Editing a minibinder against a DUF3768 protein

The starting design is a 68-residue minibinder with three helices. It rests mainly its second and third helices, along with the loop after the first, against a DUF3768 domain-containing protein from Endozoicomonas.

Target: MSEIVKYNDLIRQSLLNLTIKQQLEKAGCRYEINMTASVHHAIENKTGLLQAIAAFDQFNEENDPYGEHDFLNFTFEGHTINAKFDYYAPDLEHGSEDPEDLNKTVRVLTIMLARDYS

Starting design: MVEEKLREVKKELYKEVMEAQKKHEGRPHINIEELLTIVLKLADENGLEEYPEELVNEMSDIVDRYRQ

Modelled complex:
């Protein structure tokens, strides 16, 4: 299994699990999990949203053709939610030279409404 | 009283959340992972075993205003 899939899953699962968060820190995995202002204003049960993201496992060939588990799409409180990983170099400006290399990569998950991309 | 305990926890949350968010000044989005970690830790330390959605919402509002 590639390191990309492994850490994308662990990062989502860490949202409500301090043990997994410690595992990520011990591994030297640098990551951020961000929420847009649109999600903040639209979603009343933020804890429930984060639980749904942590538990998400509905990946298939149509929505995850490269098998990386790097994009989630689902409905919550009547809104279409997208959560997407991007892989940055440590400067958080450029893309990572090697997303498989933890030392060269910051993994950023952004939780947004589908309309935030339209 | 539970209300007084919650008020004291909120004061400590505010301080910790704002300190953590200074590292992300100018960023366009809310760092929800750090916020959630601080809430969970302080809730555990104060014997609040339930996950207080209200605290997450209130701290998220503060962070949203600060990051502007």
């Amino acid at each position: 299994m590639s390191e990309i899939v492994k850490y994308n899953d662990l990062i989502r699962q860490s949202l409500l699990n301090l043990t997994i968060k410690q595992q990520l820190e011990k591994a030297g995995c640098r990551y951020e999990i961000n929420m847009t202002a649109s999600v903040h204003h639209a979603i009343e049960n933020k804890t429930g949203l984060l639980q749904a993201i942590a538990a998400f496992d509905q990946f298939n060939e149509e929505n995850d053709p490269y098998g990386e588990h790097d994009f989630l799409n689902f409905t919550f409180e009547g809104h279409t939610i997208n959560a997407k990983f991007d892989y940055y170099a440590p400067d958080l400006e450029h893309g990572s030279e090697d997303p498989e290399d933890l030392n060269k990569t910051v993994r950023v998950l952004t939780i947004m409404l589908a309309r935030d991309y339209s | 009283m539970v209300e007084e305990k919650l008020r004291e926890v909120k004061k400590e949350l505010y301080k910790e959340v704002m300190e953590a968010q200074k590292k992300h000044e100018g960023r366009p989005h809310i760092n929800i992972e750090e916020l959630l970690t601080i809430v969970l830790k302080l809730a555990d330390e104060n014997g609040l075993e339930e996950y207080p959605e209200e605290l997450v919402n209130e701290m998220s509002d503060i962070v949203d205003r600060y990051r502007q």

Every structure and change in binding described here is computed, not measured.

Binder residues I30, I32 and E33 form backbone hydrogen bonds with a target strand at M35 and I33. The second helix lays L36 against the target's L15 and L16, while the third gathers around the target's H40. Each variant is built on, and compared with, the best design so far, called the template. Its edits are dropped unless it becomes the new template.

The binder's L40 grazes target L15, and its D61 hydrogen-bonds to target H40. Is it true that L40->Q with D61->L would leave binding unaffected?

Prediction: No, binding would drop. The variant has no reliable placement on the target. Losing a hydrogen-bonding group or making a greasy position polar could each be responsible.

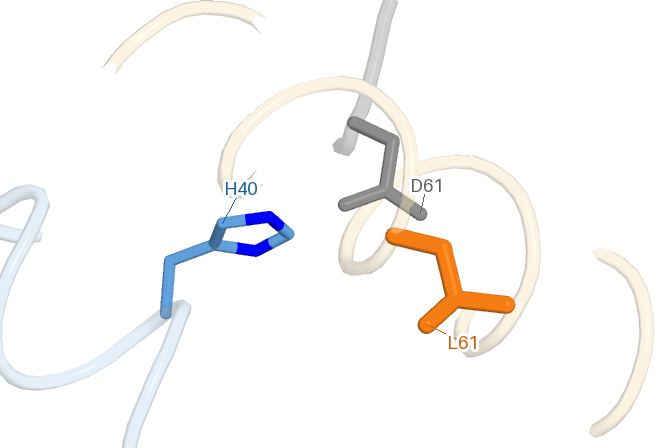
D61->L overlaid on the template's pose near target H40, with the old side chain gray, the new one orange and target residues blue. Each close-up shows one of several predicted models, with close polar atoms joined by dashes; the text follows the consensus of the predictions, so the two can differ.

Binder L36 leans on target L15 and L16. Would L36->Q, together with D61->G beside target H40, disrupt binding?

Prediction: Yes, binding is disrupted. Again no clear pose emerges. Glutamine probably suits the leucine patch poorly, and glycine may loosen the third helix.

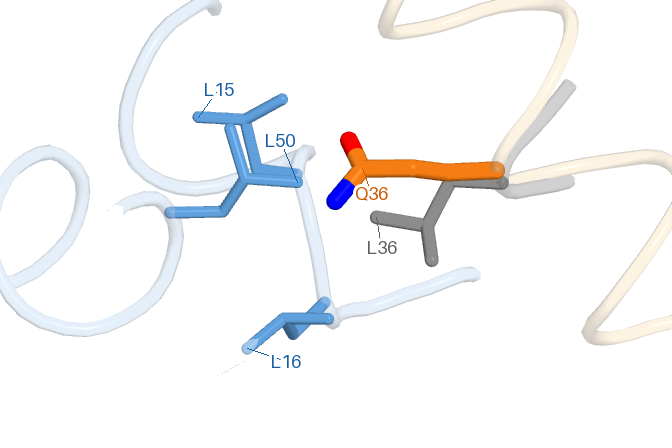
L36->Q overlaid on the template's pose, with target L15, L16 and L50.

Binder I30 sits against target M35 and H40, while V56 skims target K46 and T47. True or false: with I30->M and V56->S, the binder no longer binds as well as the template.

Prediction: True, it binds less well. Its placement is too uncertain to read contacts from, though flexible methionine may brace the loop less well than branched isoleucine.

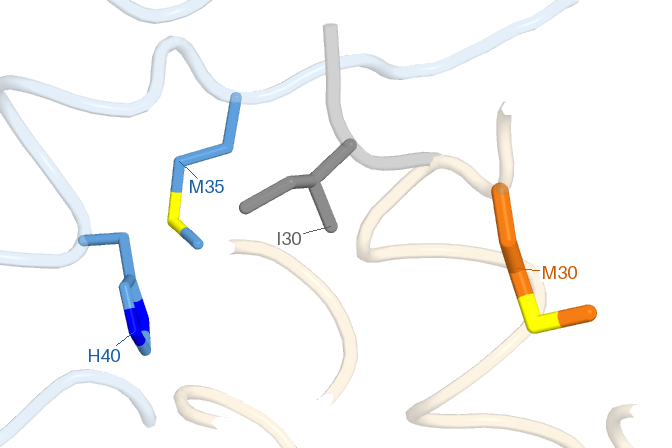
I30->M overlaid on the template's pose, with target M35 and H40.

Binder H24 just reaches target E32, and H29 lies on target N34 and T36. Briefly, what do H24->Y and H29->Q do to binding?

Prediction: They improve it greatly, and this variant becomes the template. Q29 keeps the same partners and Y24 has no steady hold on the target, so their contacts do not explain the gain. Elsewhere, binder L40 picks up target N17 and K21, suggesting that the second helix settles differently.

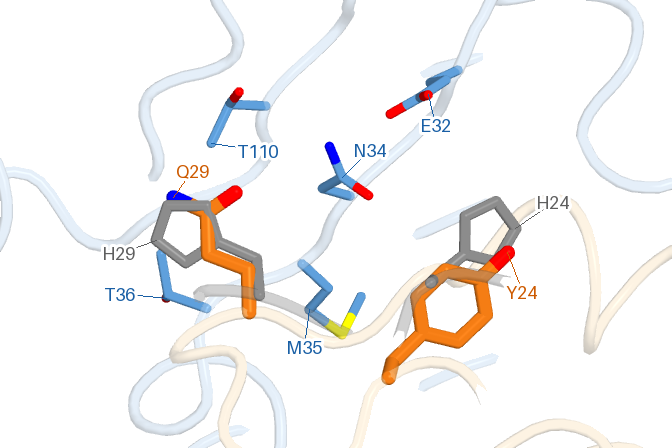
H24->Y and H29->Q, with target E32, N34 and T36.

Binder P28 brushes target A37, and L36 now nestles against target L15 and L50. Would P28->K and L36->F make the binder better?

Prediction: Probably not; it looks worse. K28 stays peripheral. F36 keeps target L50 but trades L15 for L16, K46 and T47, while binder L40 loses target N17. The larger ring may be nudging the helix out of place.

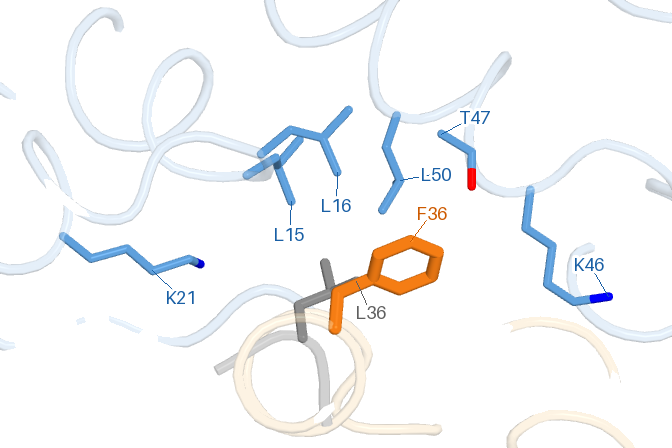
L36->F among target L15, L16, K46, T47 and L50.

Binder E33 forms a salt bridge with target K21 and a hydrogen bond with Y31. Binder I30, L36 and D44 touch target H40, the L15 and L50 pair, and L18, respectively. Where does a variant with I30->A, E33->S, L36->F and D44->E land relative to the template?

Prediction: Far below it. The backbone bonds survive, but A30 loses target H40, S33 loses target K21 and Y31, F36 swaps target L15 for L16, and E44 hardly reaches target L18. The losses may add up, and no single edit can be blamed.

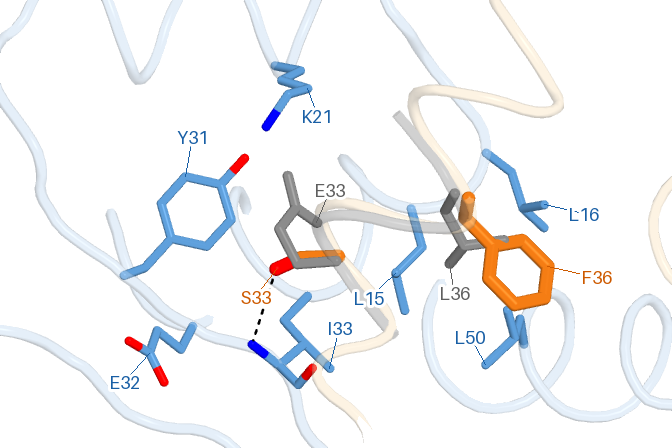
E33->S and L36->F, with target L15, K21, Y31, I33 and L50.

Binder V63 and D64 both touch target H40, with D64 also hydrogen-bonding to it. Is it true that V63->L and D64->N would leave binding unaffected?

Prediction: No, binding would fall. The same contacts persist, so they offer no explanation. Added bulk or lost negative charge beside the histidine might matter.

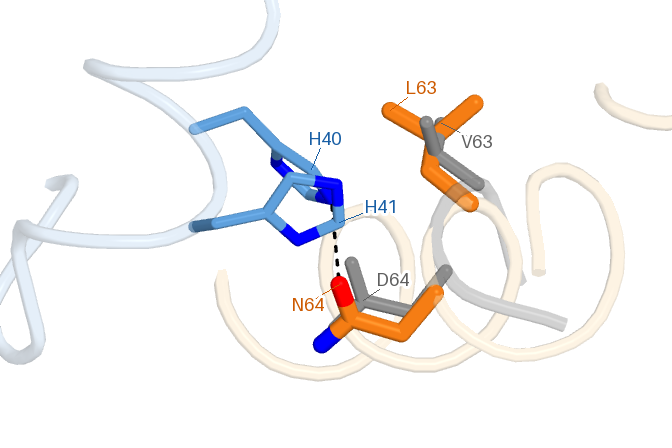
V63->L and D64->N near target H40 and H41.

Along the target strand, binder Q29 touches N34 and T36, binder I30 bonds to M35, and binder I32 covers I33 and N34. Binder E53 meets target T47. Would Q29->D, I30->A, I32->L and E53->N disrupt binding?

Prediction: Yes, severely. L32 stays on the strand and N53 adds hydrogen bonds to target T47. However, the backbone bond to target M35 passes from position 30 to D29, and binder E33 loses its backbone bond to target I33. The pairing with the strand appears to have slipped.

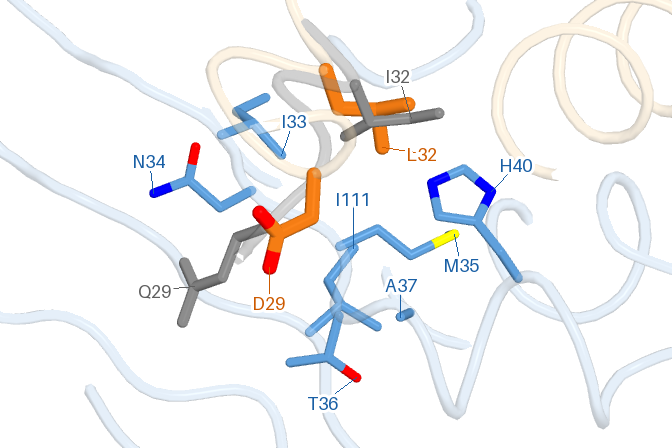
Q29->D and I32->L, with target I33, N34, M35 and T36.

Binder L40 is surrounded by target L16, N17, L18 and K21, while R67 only skims target A37. True or false: with L40->M and R67->Y, binding falls short of the template's.

Prediction: True, it binds less well. M40 gains target L15 but loses K21, Y67 grazes target H41, and binder E33 loses its hydrogen bond to target Y31. Methionine may fit this site less neatly than leucine.

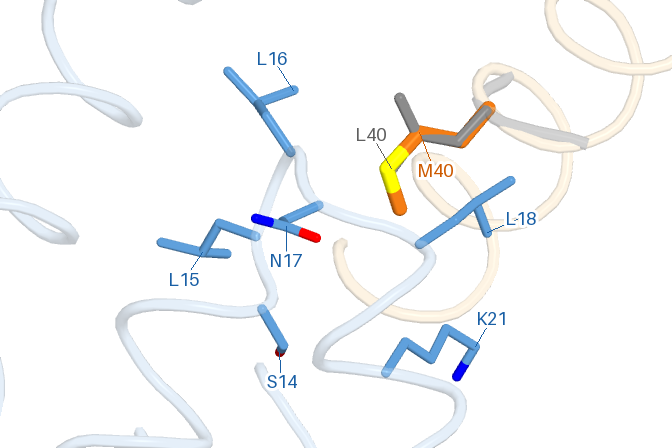
L40->M beside target L15, L16, N17, L18 and K21.

The next variant edits that same leucine, plus V63, which rests on target H40. In short, how do L40->Y and V63->I affect binding?

Prediction: They impair it greatly. I63 still touches target H40, but Y40 retains only target L16, and binder K41 comes away from target L18. Tyrosine is probably too bulky for the space leucine fills.

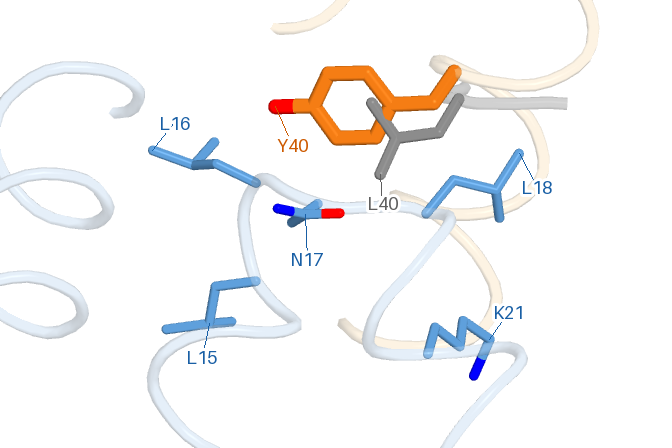
L40->Y beside target L16, N17, L18 and K21.

Binder A20, Y24 and E50 make no lasting target contact, whereas Q29 lies across target N34 and T36. Would A20->V, Y24->R, Q29->D and E50->P make the binder better?

Prediction: Probably not; it looks worse. D29 loses target T36, R24 brushes target N34, and V20 and P50 stay clear. Aspartate may be a poor cover for the strand, although effects on the binder's own fold are also possible.

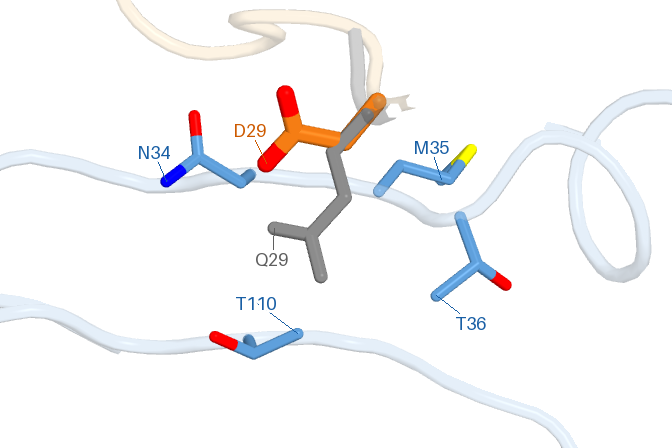
Q29->D with target N34, M35, T36 and T110.

Binder P28 lightly touches target A37, and D44 rests on target L18. Where does the variant with P28->L and D44->F land?

Prediction: On par with the template, which stays. L28 remains marginal and F44 has no steady target contact, suggesting that the contact from position 44 contributes little.

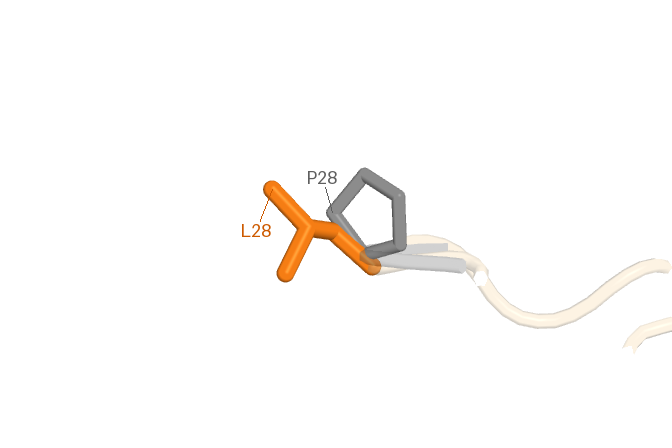
P28->L, with no target residue close enough to draw.

Binder Q29 covers target N34 and T36, E33 engages target K21 and Y31, P52 has no steady partner, and S60 hydrogen-bonds to target K46. Is it true that Q29->L, E33->S, P52->L and S60->D would leave binding unaffected?

Prediction: No, binding would rise, and all four edits enter the template. L29 keeps its neighbors, S33 gives up the salt bridge but hydrogen-bonds to the backbone of target I33, and L52 reaches target L16. D60 forms a salt bridge with target K46 and a hydrogen bond with target H40. Extra nonpolar contact and new polar pairings could both contribute.

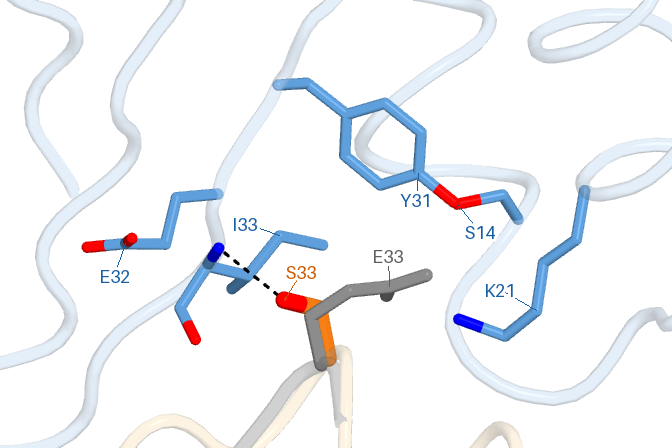
E33->S with target K21, Y31, E32 and I33.

In this template, binder L40 touches target L16, L18 and K21, and E53 touches target T47. Would L40->M and E53->Q disrupt binding?

Prediction: Yes, binding weakens. Q53 keeps target T47, while M40 again exchanges target K21 for L15 and also touches N17. The repeat points toward a preference for leucine, though the lost charge at 53 could matter too.

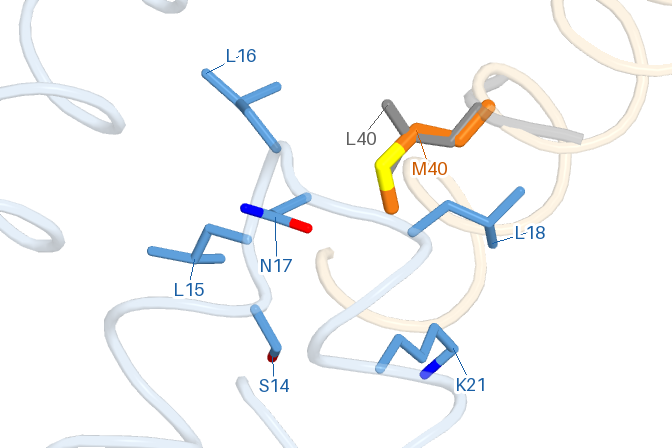
L40->M with target L15, L16, N17, L18 and K21.

Binder P28 is near target A37, I30 lies on target M35 and H40, and L40 and E53 sit as just described. True or false: with P28->G, I30->M, L40->I and E53->Y, the binder no longer binds as well as the template.

Prediction: True, it binds far less well. The edited positions keep their partners, and Y53 even adds a hydrogen bond to target Q51. Binder K41 loses target L18, but the contacts hardly explain so large a drop. Glycine and methionine might make the loop too mobile.

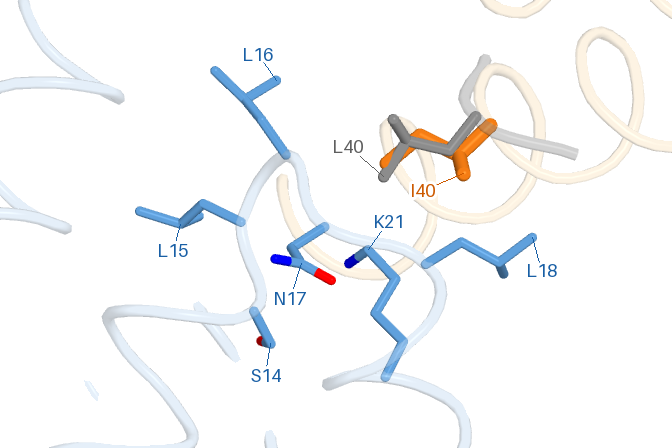
L40->I with target L16, L18 and K21.

Binder L29 lies on target N34 and T36, and D60 links target H40 and K46. Briefly, what do L29->H and D60->S, both returns to the starting residues, do to binding?

Prediction: Essentially nothing, and the template stays. H29 covers the same residues, S60 hydrogen-bonds to target K46, and binder D64 takes over the bond to target H40. Unless the two edits offset each other, the gain that came with L29 and D60 probably owes more to S33 or L52.

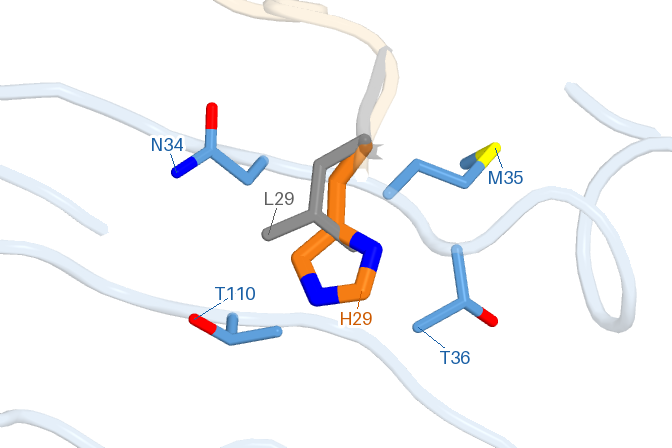
L29->H with target N34, T36 and T110.

Binder A20 has no steady target contact, and R67 only grazes target A37. Would A20->V and R67->L make the binder better?

Prediction: Probably, yes, and both edits are kept. L67 settles against target H40, and binder D64 regains its hydrogen bond to that residue. Leucine plausibly gives the ring a nonpolar surface to rest on. V20 stays off the target but might help the binder's own packing.

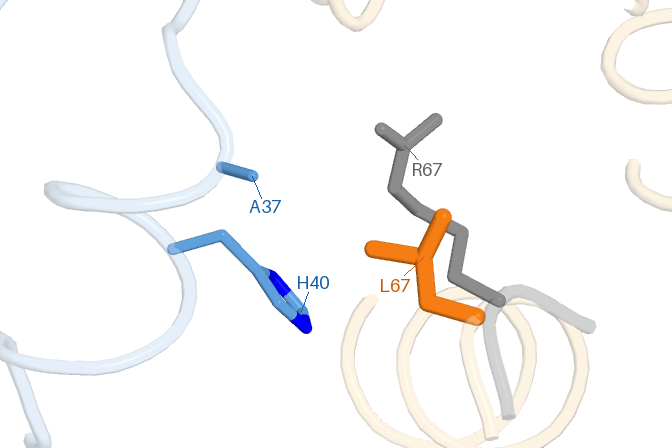
R67->L with target A37 and H40.

Binder I32 and S33 both hydrogen-bond to the backbone of target I33, and I32 also lies against target N34 and M35. Where does the variant with I32->K and S33->I land relative to the template?

Prediction: Far below it. No dependable pose remains. The likely trouble is a charge placed against a nonpolar part of the strand, the loss of serine's hydrogen-bonding hydroxyl, or both.

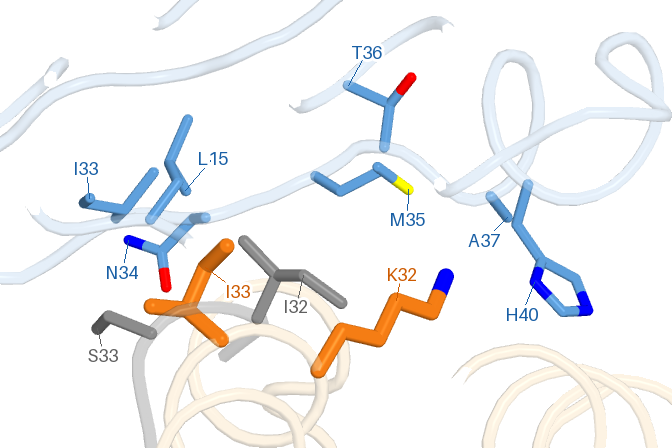
I32->K and S33->I overlaid on the template's pose, with target I33, N34 and M35.

The best design overall carries A20->V, H24->Y, H29->L, E33->S, P52->L, S60->D and R67->L. It is predicted to be far better than the start, with a confidently modelled interface.

Final design: MVEEKLREVKKELYKEVMEVQKKYEGRPLINISELLTIVLKLADENGLEEYLEELVNEMDDIVDRYLQ

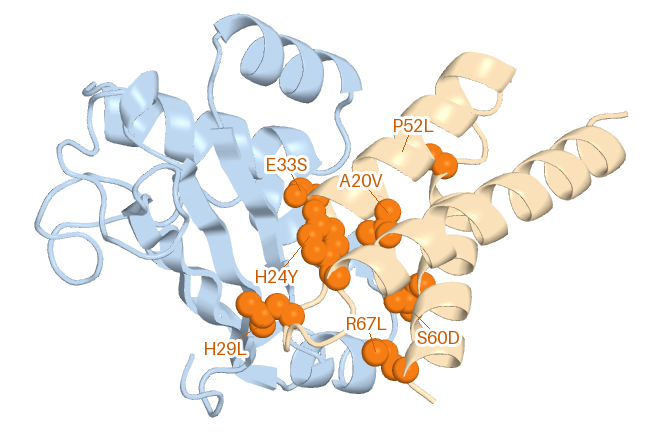
The final complex, with the target pale blue, the binder pale orange and side chains that differ from the start as orange spheres.

Against this target, the predictions favor a binder that pairs its backbone with the strand at I33 and M35. On the binder's side, that means isoleucine at 30 and 32, with serine a suitable neighbor at 33. Position 29 accepts leucine, histidine or glutamine over target N34 and T36. The predictions also favor leucine at 36, facing target L15 and L50, and at 40, facing target L16, L18 and K21. Around target H40, they favor valine at 63, aspartate at 64 and leucine at 67, while either aspartate or serine at 60 can meet target K46.

The things to avoid appear to be aromatic or polar side chains at binder positions 36 and 40, aspartate at 29, and lysine at 32. Even mild swaps deserve caution: every variant that replaces I30, I32, L36 or L40 is predicted to be worse, though always in the company of other edits.